The target is a phosphoesterase from Bacteroidales, or possibly one domain of it, with this sequence: MTRVALVSDTHGRIDDVFDKYLKECDLILHAGDYGDWSVIDKLSSFAPVKLVSGNIDSPFYRNEAPLVLRFNIEELSFLMMHIGGYPGKYSKNAKMELALQKPDVFVCGHSHILRIIYDNKLEMLTLNPGAMGFEGFHNVRSIICFDVDGKNISNMRTVTFPRNVL

The starting design is a minibinder of 86 residues: MKRKIELENEKGNKVTLELEDDGFVSLSSESPDPDEPLVIKIPADDNPKRPKLTFNGEGDVKLNVDIDKVAESLKKQGFKIIKEEQ

In silico complex, binder last:
């Protein structure tokens, strides 16, 4: 069983309000717009991090944070990319990647909107954890936590805090 | 189109369901006790590949669900409708 924390859009600054949940996971996924590598250094102190680059991120780290990342957690296949959209409105690049090889789970960020949507047509779970960071127009900061056991996803939780807390 | 349903249980937990213009349902929740996480099953979906969702804290989650079926399931989970808008 793998305990996963999914975060995104930290935009170079995070605090410690999510630390309790990050300490309990085995793997952290970051869906891009990390903003500054110091954020990744901090997240890595809790668990291994798999990440992609977002639209604000420097190409200097593109080997560590590619634009598109495909991986497995146990028996489930994942596709992660920063600008992906959602069912009925996938981005151009997401449509291309999904046509090449459909994952069990599609993960994206960018919109700063927490979304958990099962695409019944593709038989694919889509996740957007919203924004963990402070920059943007979102009212709440959020992450998604879930457990993977073989082919099963369970115990999916959203964790939120008000963004206007300085 | 405005569809908004507000619900509350005996512990004072509040859930707001709102049908968005894009056809998704925005679900937000509030708990008066931050140490007691609000647990909400996604009740209108028996698909075994769709995980159960537990809310912890405040925020919006967008779901591809039927707003009326979710409201009925929340009533079975101990919630009462306190306000409706169309």
């Amino acid at each position: 069983m793998t305990r996963v924390a999914l975060v995104s859009d930290t935009h170079g600054r995070i605090d410690d309000v999510f630390d309790k949940y990050l300490k309990e996971c085995d793997l952290i996924l970051h869906a891009g717009d990390y903003g500054d590598w110091s954020v990744i250094d901090k997240l890595s102190s809790f668990a291994p991090v798999k990440l992609v680059s977002g639209n604000i991120d420097s190409p200097f780290y593109r080997n560590e944070a590619p634009l598109v990342l495909r991986f497995n957690i146990e028996e489930l296949s994942f596709l992660m990319m920063h600008i992906g959209g959602y069912p009925g409105k996938y981005s151009k690049n997401a449509k291309m990647e999904l046509a090449l090889q459909k994952p069990d789970v599609f993960v994206c960020g960018h919109s700063h909107i927490l979304r958990i949507i099962y695409d019944n047509k593709l038989e694919m779970l889509t996740l957007n954890p919203g924004a963990m960071g402070f920059e943007g127009f979102h009212n709440v900061r959020s992450i998604i936590c879930f457990d993977v056991d073989g082919k099963n996803i369970s115990n999916m939780r959203t964790v939120t805090f008000p963004r206007n807390v300085l | 189109m405005k569809r908004k349903i507000e619900l509350e249980n005996e512990k004072g937990n509040k859930v707001t369901l709102e049908l968005e213009d894009d056809g998704f349902v925005s679900l937000s929740s509030e708990s008066p006790d931050p140490d007691e996480p609000l647990v909400i099953k996604i009740p209108a979906d028996d698909n075994p590949k769709r995980p159960k969702l537990t809310f912890n804290g405040e925020g919006d989650v967008k779901l591809n669900v039927d707003i009326d079926k979710v409201a009925e399931s929340l009533k079975k989970q101990g919630f009462k409708i306190i306000k409706e808008e169309q």

The site on the target consists mostly of strands, which supply Arg115 to Tyr118, Val140, Ile153 and Arg157 to Thr160. Loops add Tyr86, Pro87, Ile113, Leu114, Asn120 and Met156.

The binder meets this surface by pairing backbone to backbone, as in a β-sheet. In its fifth strand, Thr54 and Asn56 hydrogen bond to the target's Met156, Thr158 and Thr160. In its sixth, Lys62 does the same with the target's Leu114 and Ile116. The binder's Phe24 and the loop from Asn47 to Pro51 add side-chain contacts.

Every structure and every effect on binding described here is a computed estimate, and none has been measured. Each variant makes one swap in the current lead, the best design up to that point, and is compared with it.

## Variant 1: F24Y

Phe24, in the binder's third strand, rests against the target's Tyr86 and Ile117. F24Y adds a hydroxyl to its ring.

The swap is predicted to be harmless but no real help, so the starting design remains the lead. Tyr24 still touches Ile117 and forms a hydrogen bond to the backbone of the target's Pro87, but it loses the packing with Tyr86. The gain and the loss may roughly cancel.

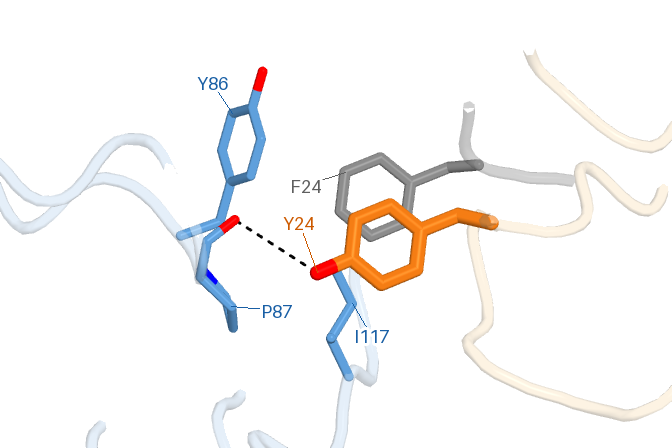
F24Y beside the target's Tyr86, Pro87 and Ile117, with the old side chain in gray, the new one in orange and target residues in blue. In every panel, a dashed line is a polar contact in that particular model; the description keeps to bonds found in a majority of the models.

## Variant 2: G59K

Gly59, in the binder's sixth strand, only grazes the target's Val140 and Thr160. G59K puts a long, positively charged side chain where there was none.

This variant is predicted to bind more weakly and is set aside. It has no reliably modelled position on the target, so its contacts cannot be read. Lysine may be too bulky here, or the chain may need a backbone shape that glycine adopts more easily.

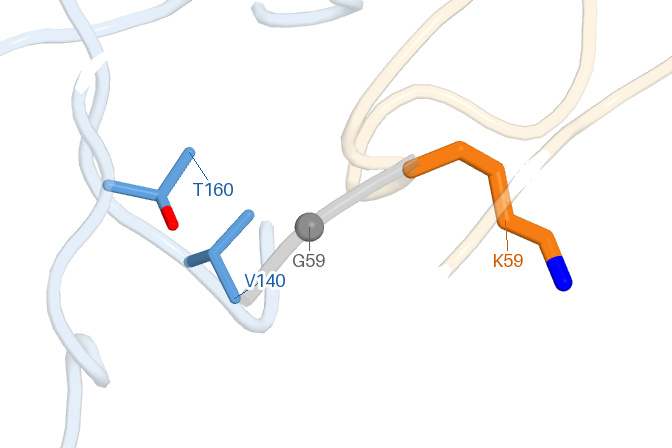
G59K laid onto the earlier design's pose, near the target's Val140 and Thr160.

## Variant 3: R50Y

The binder's loop residue Arg50 lies against the target's Tyr118. R50Y replaces its flexible, charged side chain with an aromatic one.

Computed binding goes down, and Arg50 stays. The placement of the binder becomes uncertain, leaving no contacts to explain the result. Tyrosine rings can stack together, but arginine also sits well on an aromatic face and may adapt more easily to this loop.

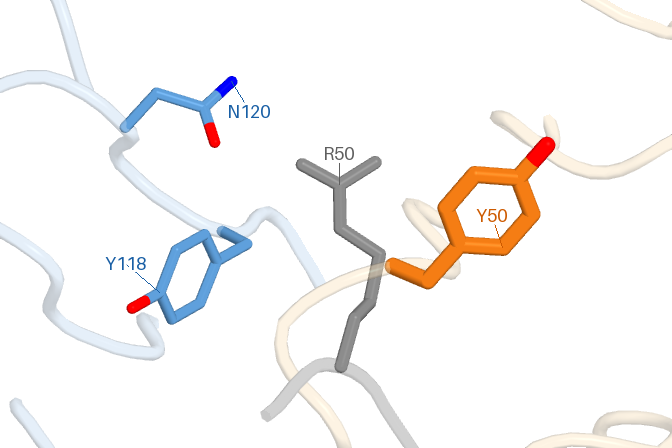
R50Y with the target's Tyr118 and Asn120.

## Variant 4: K62I

Besides pairing with the target's backbone at Leu114 and Ile116, the binder's Lys62 touches Ile113 and Arg115, bringing its positive charge close to that of the arginine. K62I substitutes an uncharged, branched side chain.

The variant is expected to be a stronger binder and becomes the current lead. Ile62 keeps the same backbone bonds and packing partners, without the like-charge pairing. It probably suits the nonpolar surface of Ile113 and the stem of Arg115. Isoleucine also favors strands, because it is β-branched: its side chain forks right next to the backbone.

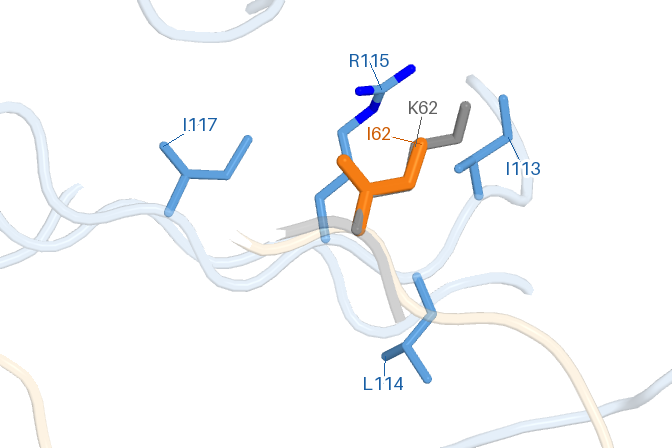
K62I with the target's Ile113, Leu114, Arg115 and Ile117.

## Variant 5: F24I

In the lead, which now carries Ile62, the binder's Phe24 still contacts the target's Tyr86 and Ile117. F24I trades the ring for a smaller hydrophobic group.

Computed binding is essentially unchanged, and Phe24 is kept. Ile24 reaches Ile117 but not Tyr86, and elsewhere the binder's Phe55 loses contact with the target's Thr158. An aromatic ring seems unnecessary at position 24, perhaps because covering Ile117 is enough.

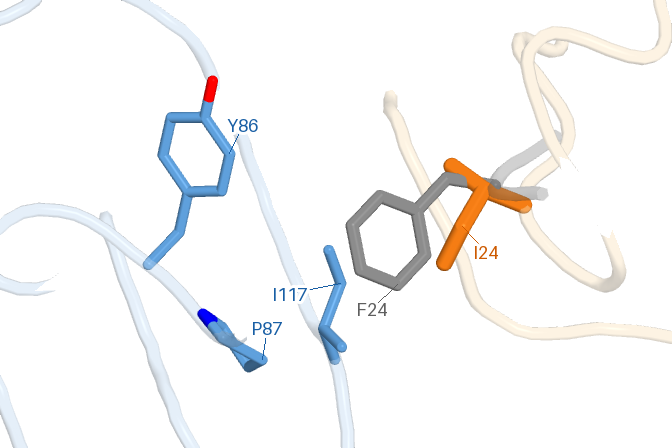
F24I with the target's Tyr86, Pro87 and Ile117.

## Variant 6: G57R

Gly57 sits in the loop joining the binder's fifth and sixth strands and makes only faint contact with the target's Thr160. G57R introduces a large, charged side chain.

The swap is predicted to diminish binding sharply and is dropped. The binder adopts a different pose, in which Arg57 lies against the target's Phe137 and hydrogen bonds to its backbone, while its own backbone bonds to the target's Asn139. The original arrangement may need glycine's small size or flexibility. New contacts count for little if the whole binder must move to make them.

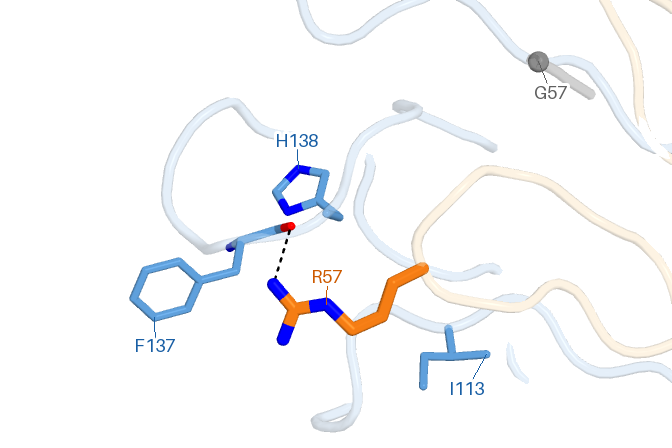
G57R, with the old binder laid onto the new pose, near the target's Ile113, Phe137 and His138.

## Variant 7: T54R

Thr54, in the binder's fifth strand, forms backbone hydrogen bonds with the target's Met156 and Thr158. T54R exchanges a short, β-branched side chain for a long, positive one.

This variant is expected to be a much weaker binder, so threonine stays. No dependable pose emerges. Repulsion from the target's nearby Arg157 is one possibility, and loss of threonine's preference for a strand shape is another.

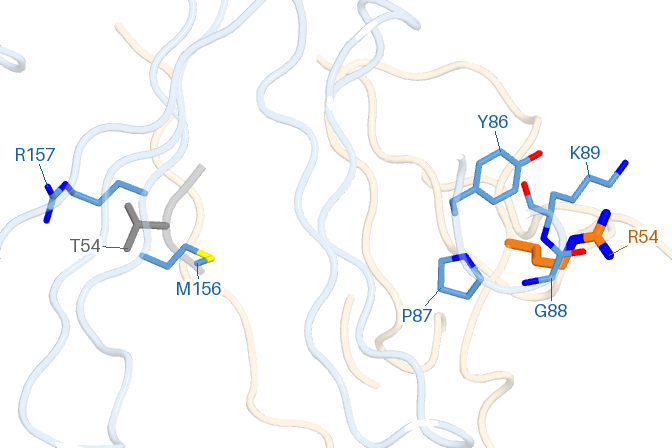
T54R laid onto the earlier design's pose, with the target's Tyr86 to Lys89, Met156 and Arg157.

## Variant 8: N64R

Asn64, in the loop after the binder's sixth strand, touches the target's Ile117 and hydrogen bonds to the backbone of Tyr118. N64R lengthens the side chain and adds a charge.

Predicted binding is weaker, and the lead is unchanged. Arg64 finds no lasting partner, and the pose shifts. The binder's Pro37 now meets the target's Tyr21 and Phe161, and its Leu38 pairs with the backbone of the target's Thr160. Meanwhile, the binder's Phe24 leaves Tyr86 and Ile117, and its Pro51 leaves Ile153. Asparagine's short reach probably helps hold this end of the interface in place.

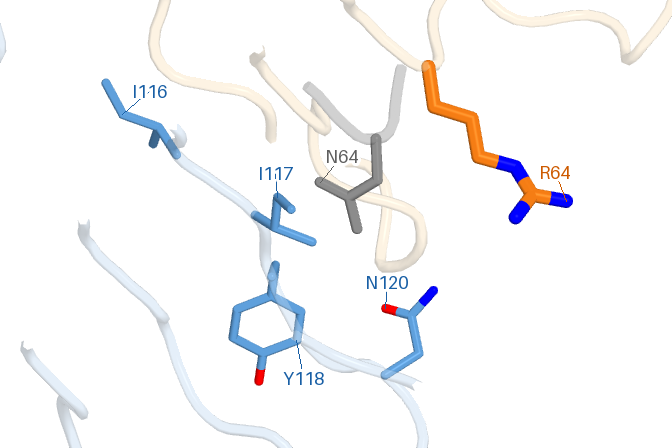
N64R with the target's Ile116, Ile117, Tyr118 and Asn120.

## Variant 9: I62D

The lead's Ile62 lies against the target's Ile113 and Arg115 and pairs with the backbone of Leu114 and Ile116. I62D places a negative charge near Arg115.

Computed binding falls steeply, so Ile62 is retained. The variant cannot be placed on the target with confidence. Although aspartate could in principle attract the arginine, it is a poor strand former and offers little nonpolar surface. Together with K62I, this suggests that packing and strand shape matter more here than complementary charge.

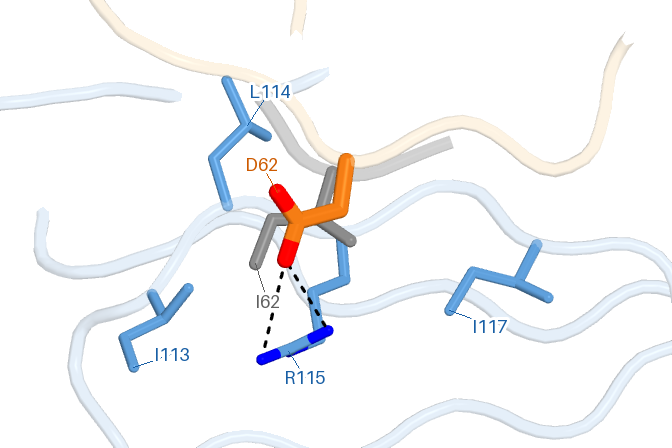
I62D with the target's Ile113, Leu114, Arg115 and Ile117.

## Variant 10: F24G

F24G removes the binder side chain that covers the target's Tyr86 and Ile117.

The swap is predicted to be harmful and is not kept. Gly24 makes no consistent contact, and the binder shifts. Its Lys49 comes off the target's Tyr118, its Leu53 comes off Arg157, and its Ile62 loses the backbone bond to Leu114. Since tyrosine and isoleucine are both tolerated, position 24 appears to need hydrophobic bulk against Ile117. Glycine may also loosen the binder's own strand.

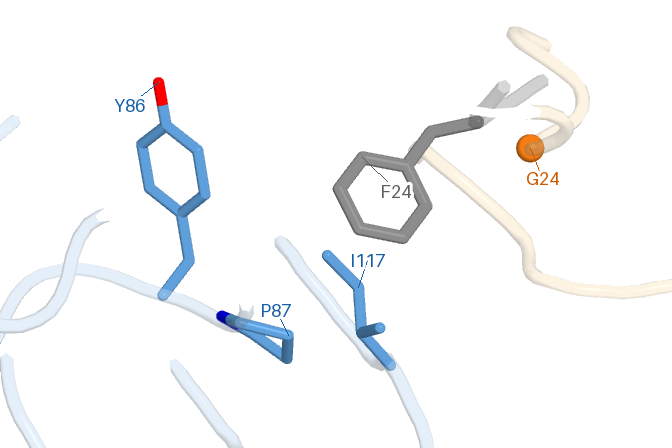
F24G with the target's Tyr86, Pro87 and Ile117.

## Variant 11: E58H

The binder's loop residue Glu58 hydrogen bonds through its backbone to the target's Thr160. E58H replaces the acidic side chain with an imidazole ring.

This variant is predicted to bind about as tightly as the lead, which keeps Glu58. His58 preserves the bond to Thr160 and also touches the target's Pro162, while the binder's Val61 gains contact with the target's Ile116. The tolerance probably arises because either residue can supply the backbone bond.

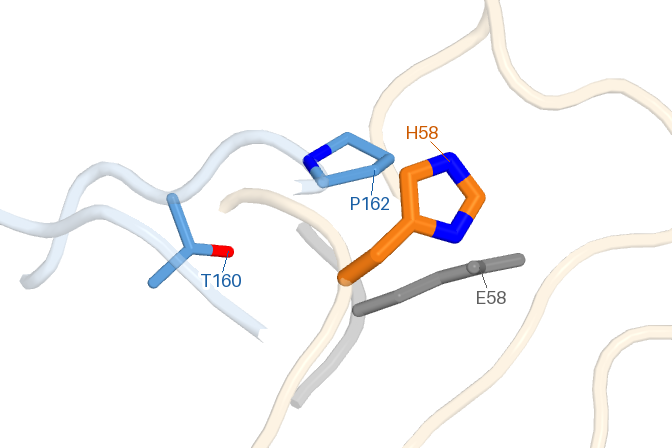
E58H with the target's Thr160 and Pro162.

## Variant 12: T54Q

T54Q puts a neutral, polar side chain on the binder residue that pairs with the backbone of the target's Met156 and Thr158.

A large drop in binding is predicted, and Thr54 again stays. As with arginine, the pose is uncertain. Glutamine is uncharged, so repulsion cannot explain both results. Both replacements are longer than threonine and lack its β-branch, which suggests that its compact shape supports the strand pairing.

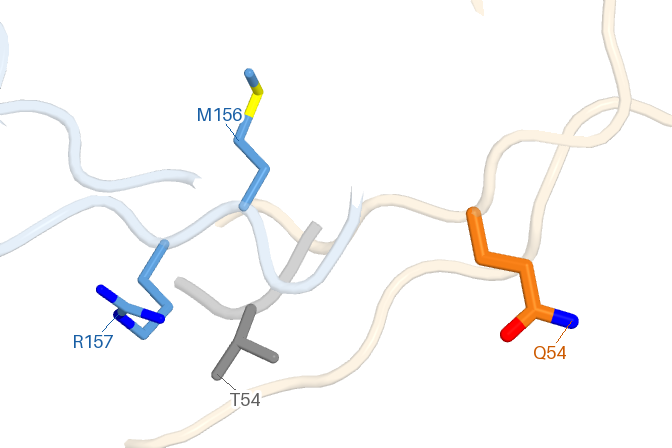
T54Q laid onto the earlier design's pose, beside the target's Met156 and Arg157.

## Variant 13: D60K

Asp60, in the binder's sixth strand, just brushes the target's Leu114. D60K reverses its charge.

The variant is predicted to bind more tightly and takes over as the current lead. Lys60 has equally little contact with Leu114, so the contacts do not explain the gain. Lysine suits strands better than aspartate and may steady this one, or the change in overall charge may help.

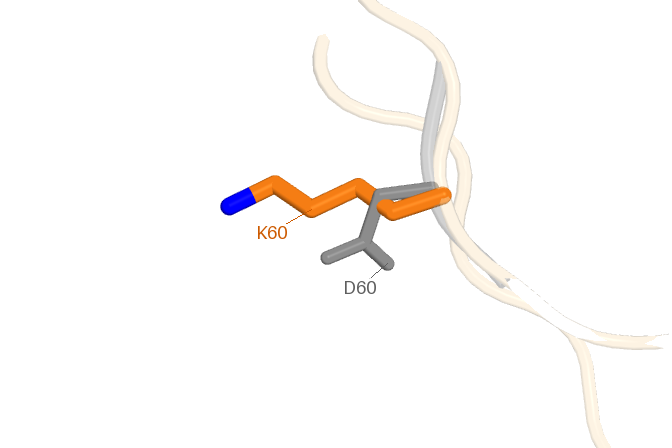
D60K, with no target residue close enough to be drawn.

## Variant 14: V61F

The lead now carries Lys60 and Ile62. Between them, Val61 rests on the target's Leu114, and V61F enlarges it to an aromatic residue.

Binding is predicted to be far weaker, so valine is kept. Phe61 still touches Leu114, and the contacts give no clear cause. The ring may crowd a space that fits valine, or the strand may miss the β-branch.

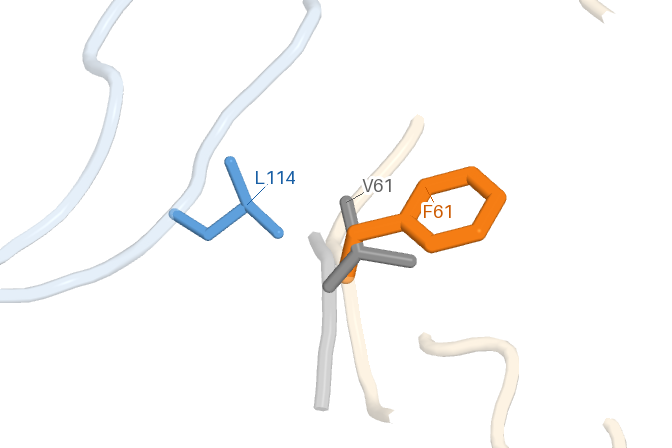
V61F against the target's Leu114.

## Variant 15: F55L

Phe55, in the binder's fifth strand, lies against the target's Thr158 and Thr160. F55L makes it smaller while keeping it hydrophobic.

The swap is predicted to boost binding greatly and is carried forward. Leu55 touches Thr158 but no longer Thr160. The binder's Asn56 gains a hydrogen bond to the backbone of Thr158, and its Phe24 now reaches the target's Pro87. In exchange, the binder's Pro51 and Leu53 lose contact with the target's Leu125 and Arg157, respectively. The smaller side chain may let the paired strands settle together better.

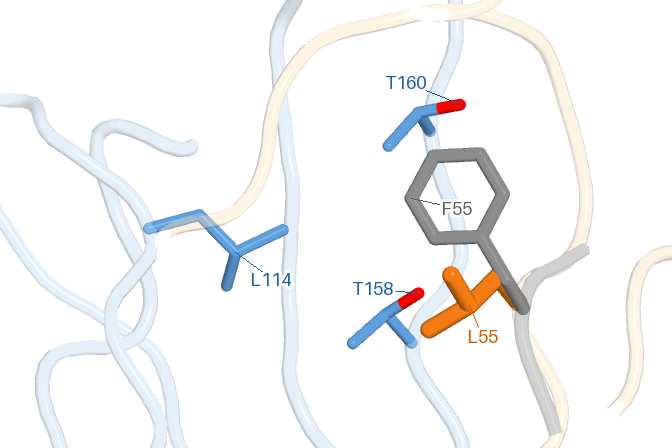
F55L with the target's Leu114, Thr158 and Thr160.

## The final design

The best design overall combines K62I, D60K and F55L. It has a confidently modelled interface and is predicted to bind much more tightly than the starting design.

Its sequence is: MKRKIELENEKGNKVTLELEDDGFVSLSSESPDPDEPLVIKIPADDNPKRPKLTLNGEGKVILNVDIDKVAESLKKQGFKIIKEEQ

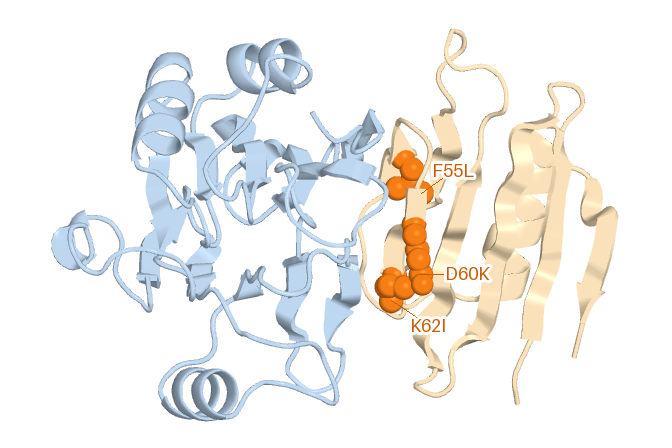
The whole final complex, with the target in pale blue, the binder in pale orange and the side chains that differ from the start as orange spheres.

## What this target wants

The predictions favor a binder that pairs with both stretches of target backbone: binder positions 54 and 56 with Met156, Thr158 and Thr160, and position 62 with Leu114 and Ile116. Compact side chains do best along these strands, with threonine at 54, leucine at 55, valine at 61 and isoleucine at 62. Lysine is preferred to aspartate at 60, despite making almost no contact.

Around the strands, the predictions favor a sizable hydrophobic or aromatic residue at binder position 24 to cover the target's Ile117, and asparagine at 64 to reach the backbone of Tyr118. Position 58 accepts glutamate or histidine. The binder's Pro51, Leu53 and Leu63 add nonpolar contacts around the target's Met156 and Ile116, though no swap tests them.

The changes to avoid, by these predictions, are long side chains at 54 or 64, charge at 62, aromatic rings at 50, 55 or 61, glycine at 24, and large positive residues in place of Gly57 or Gly59.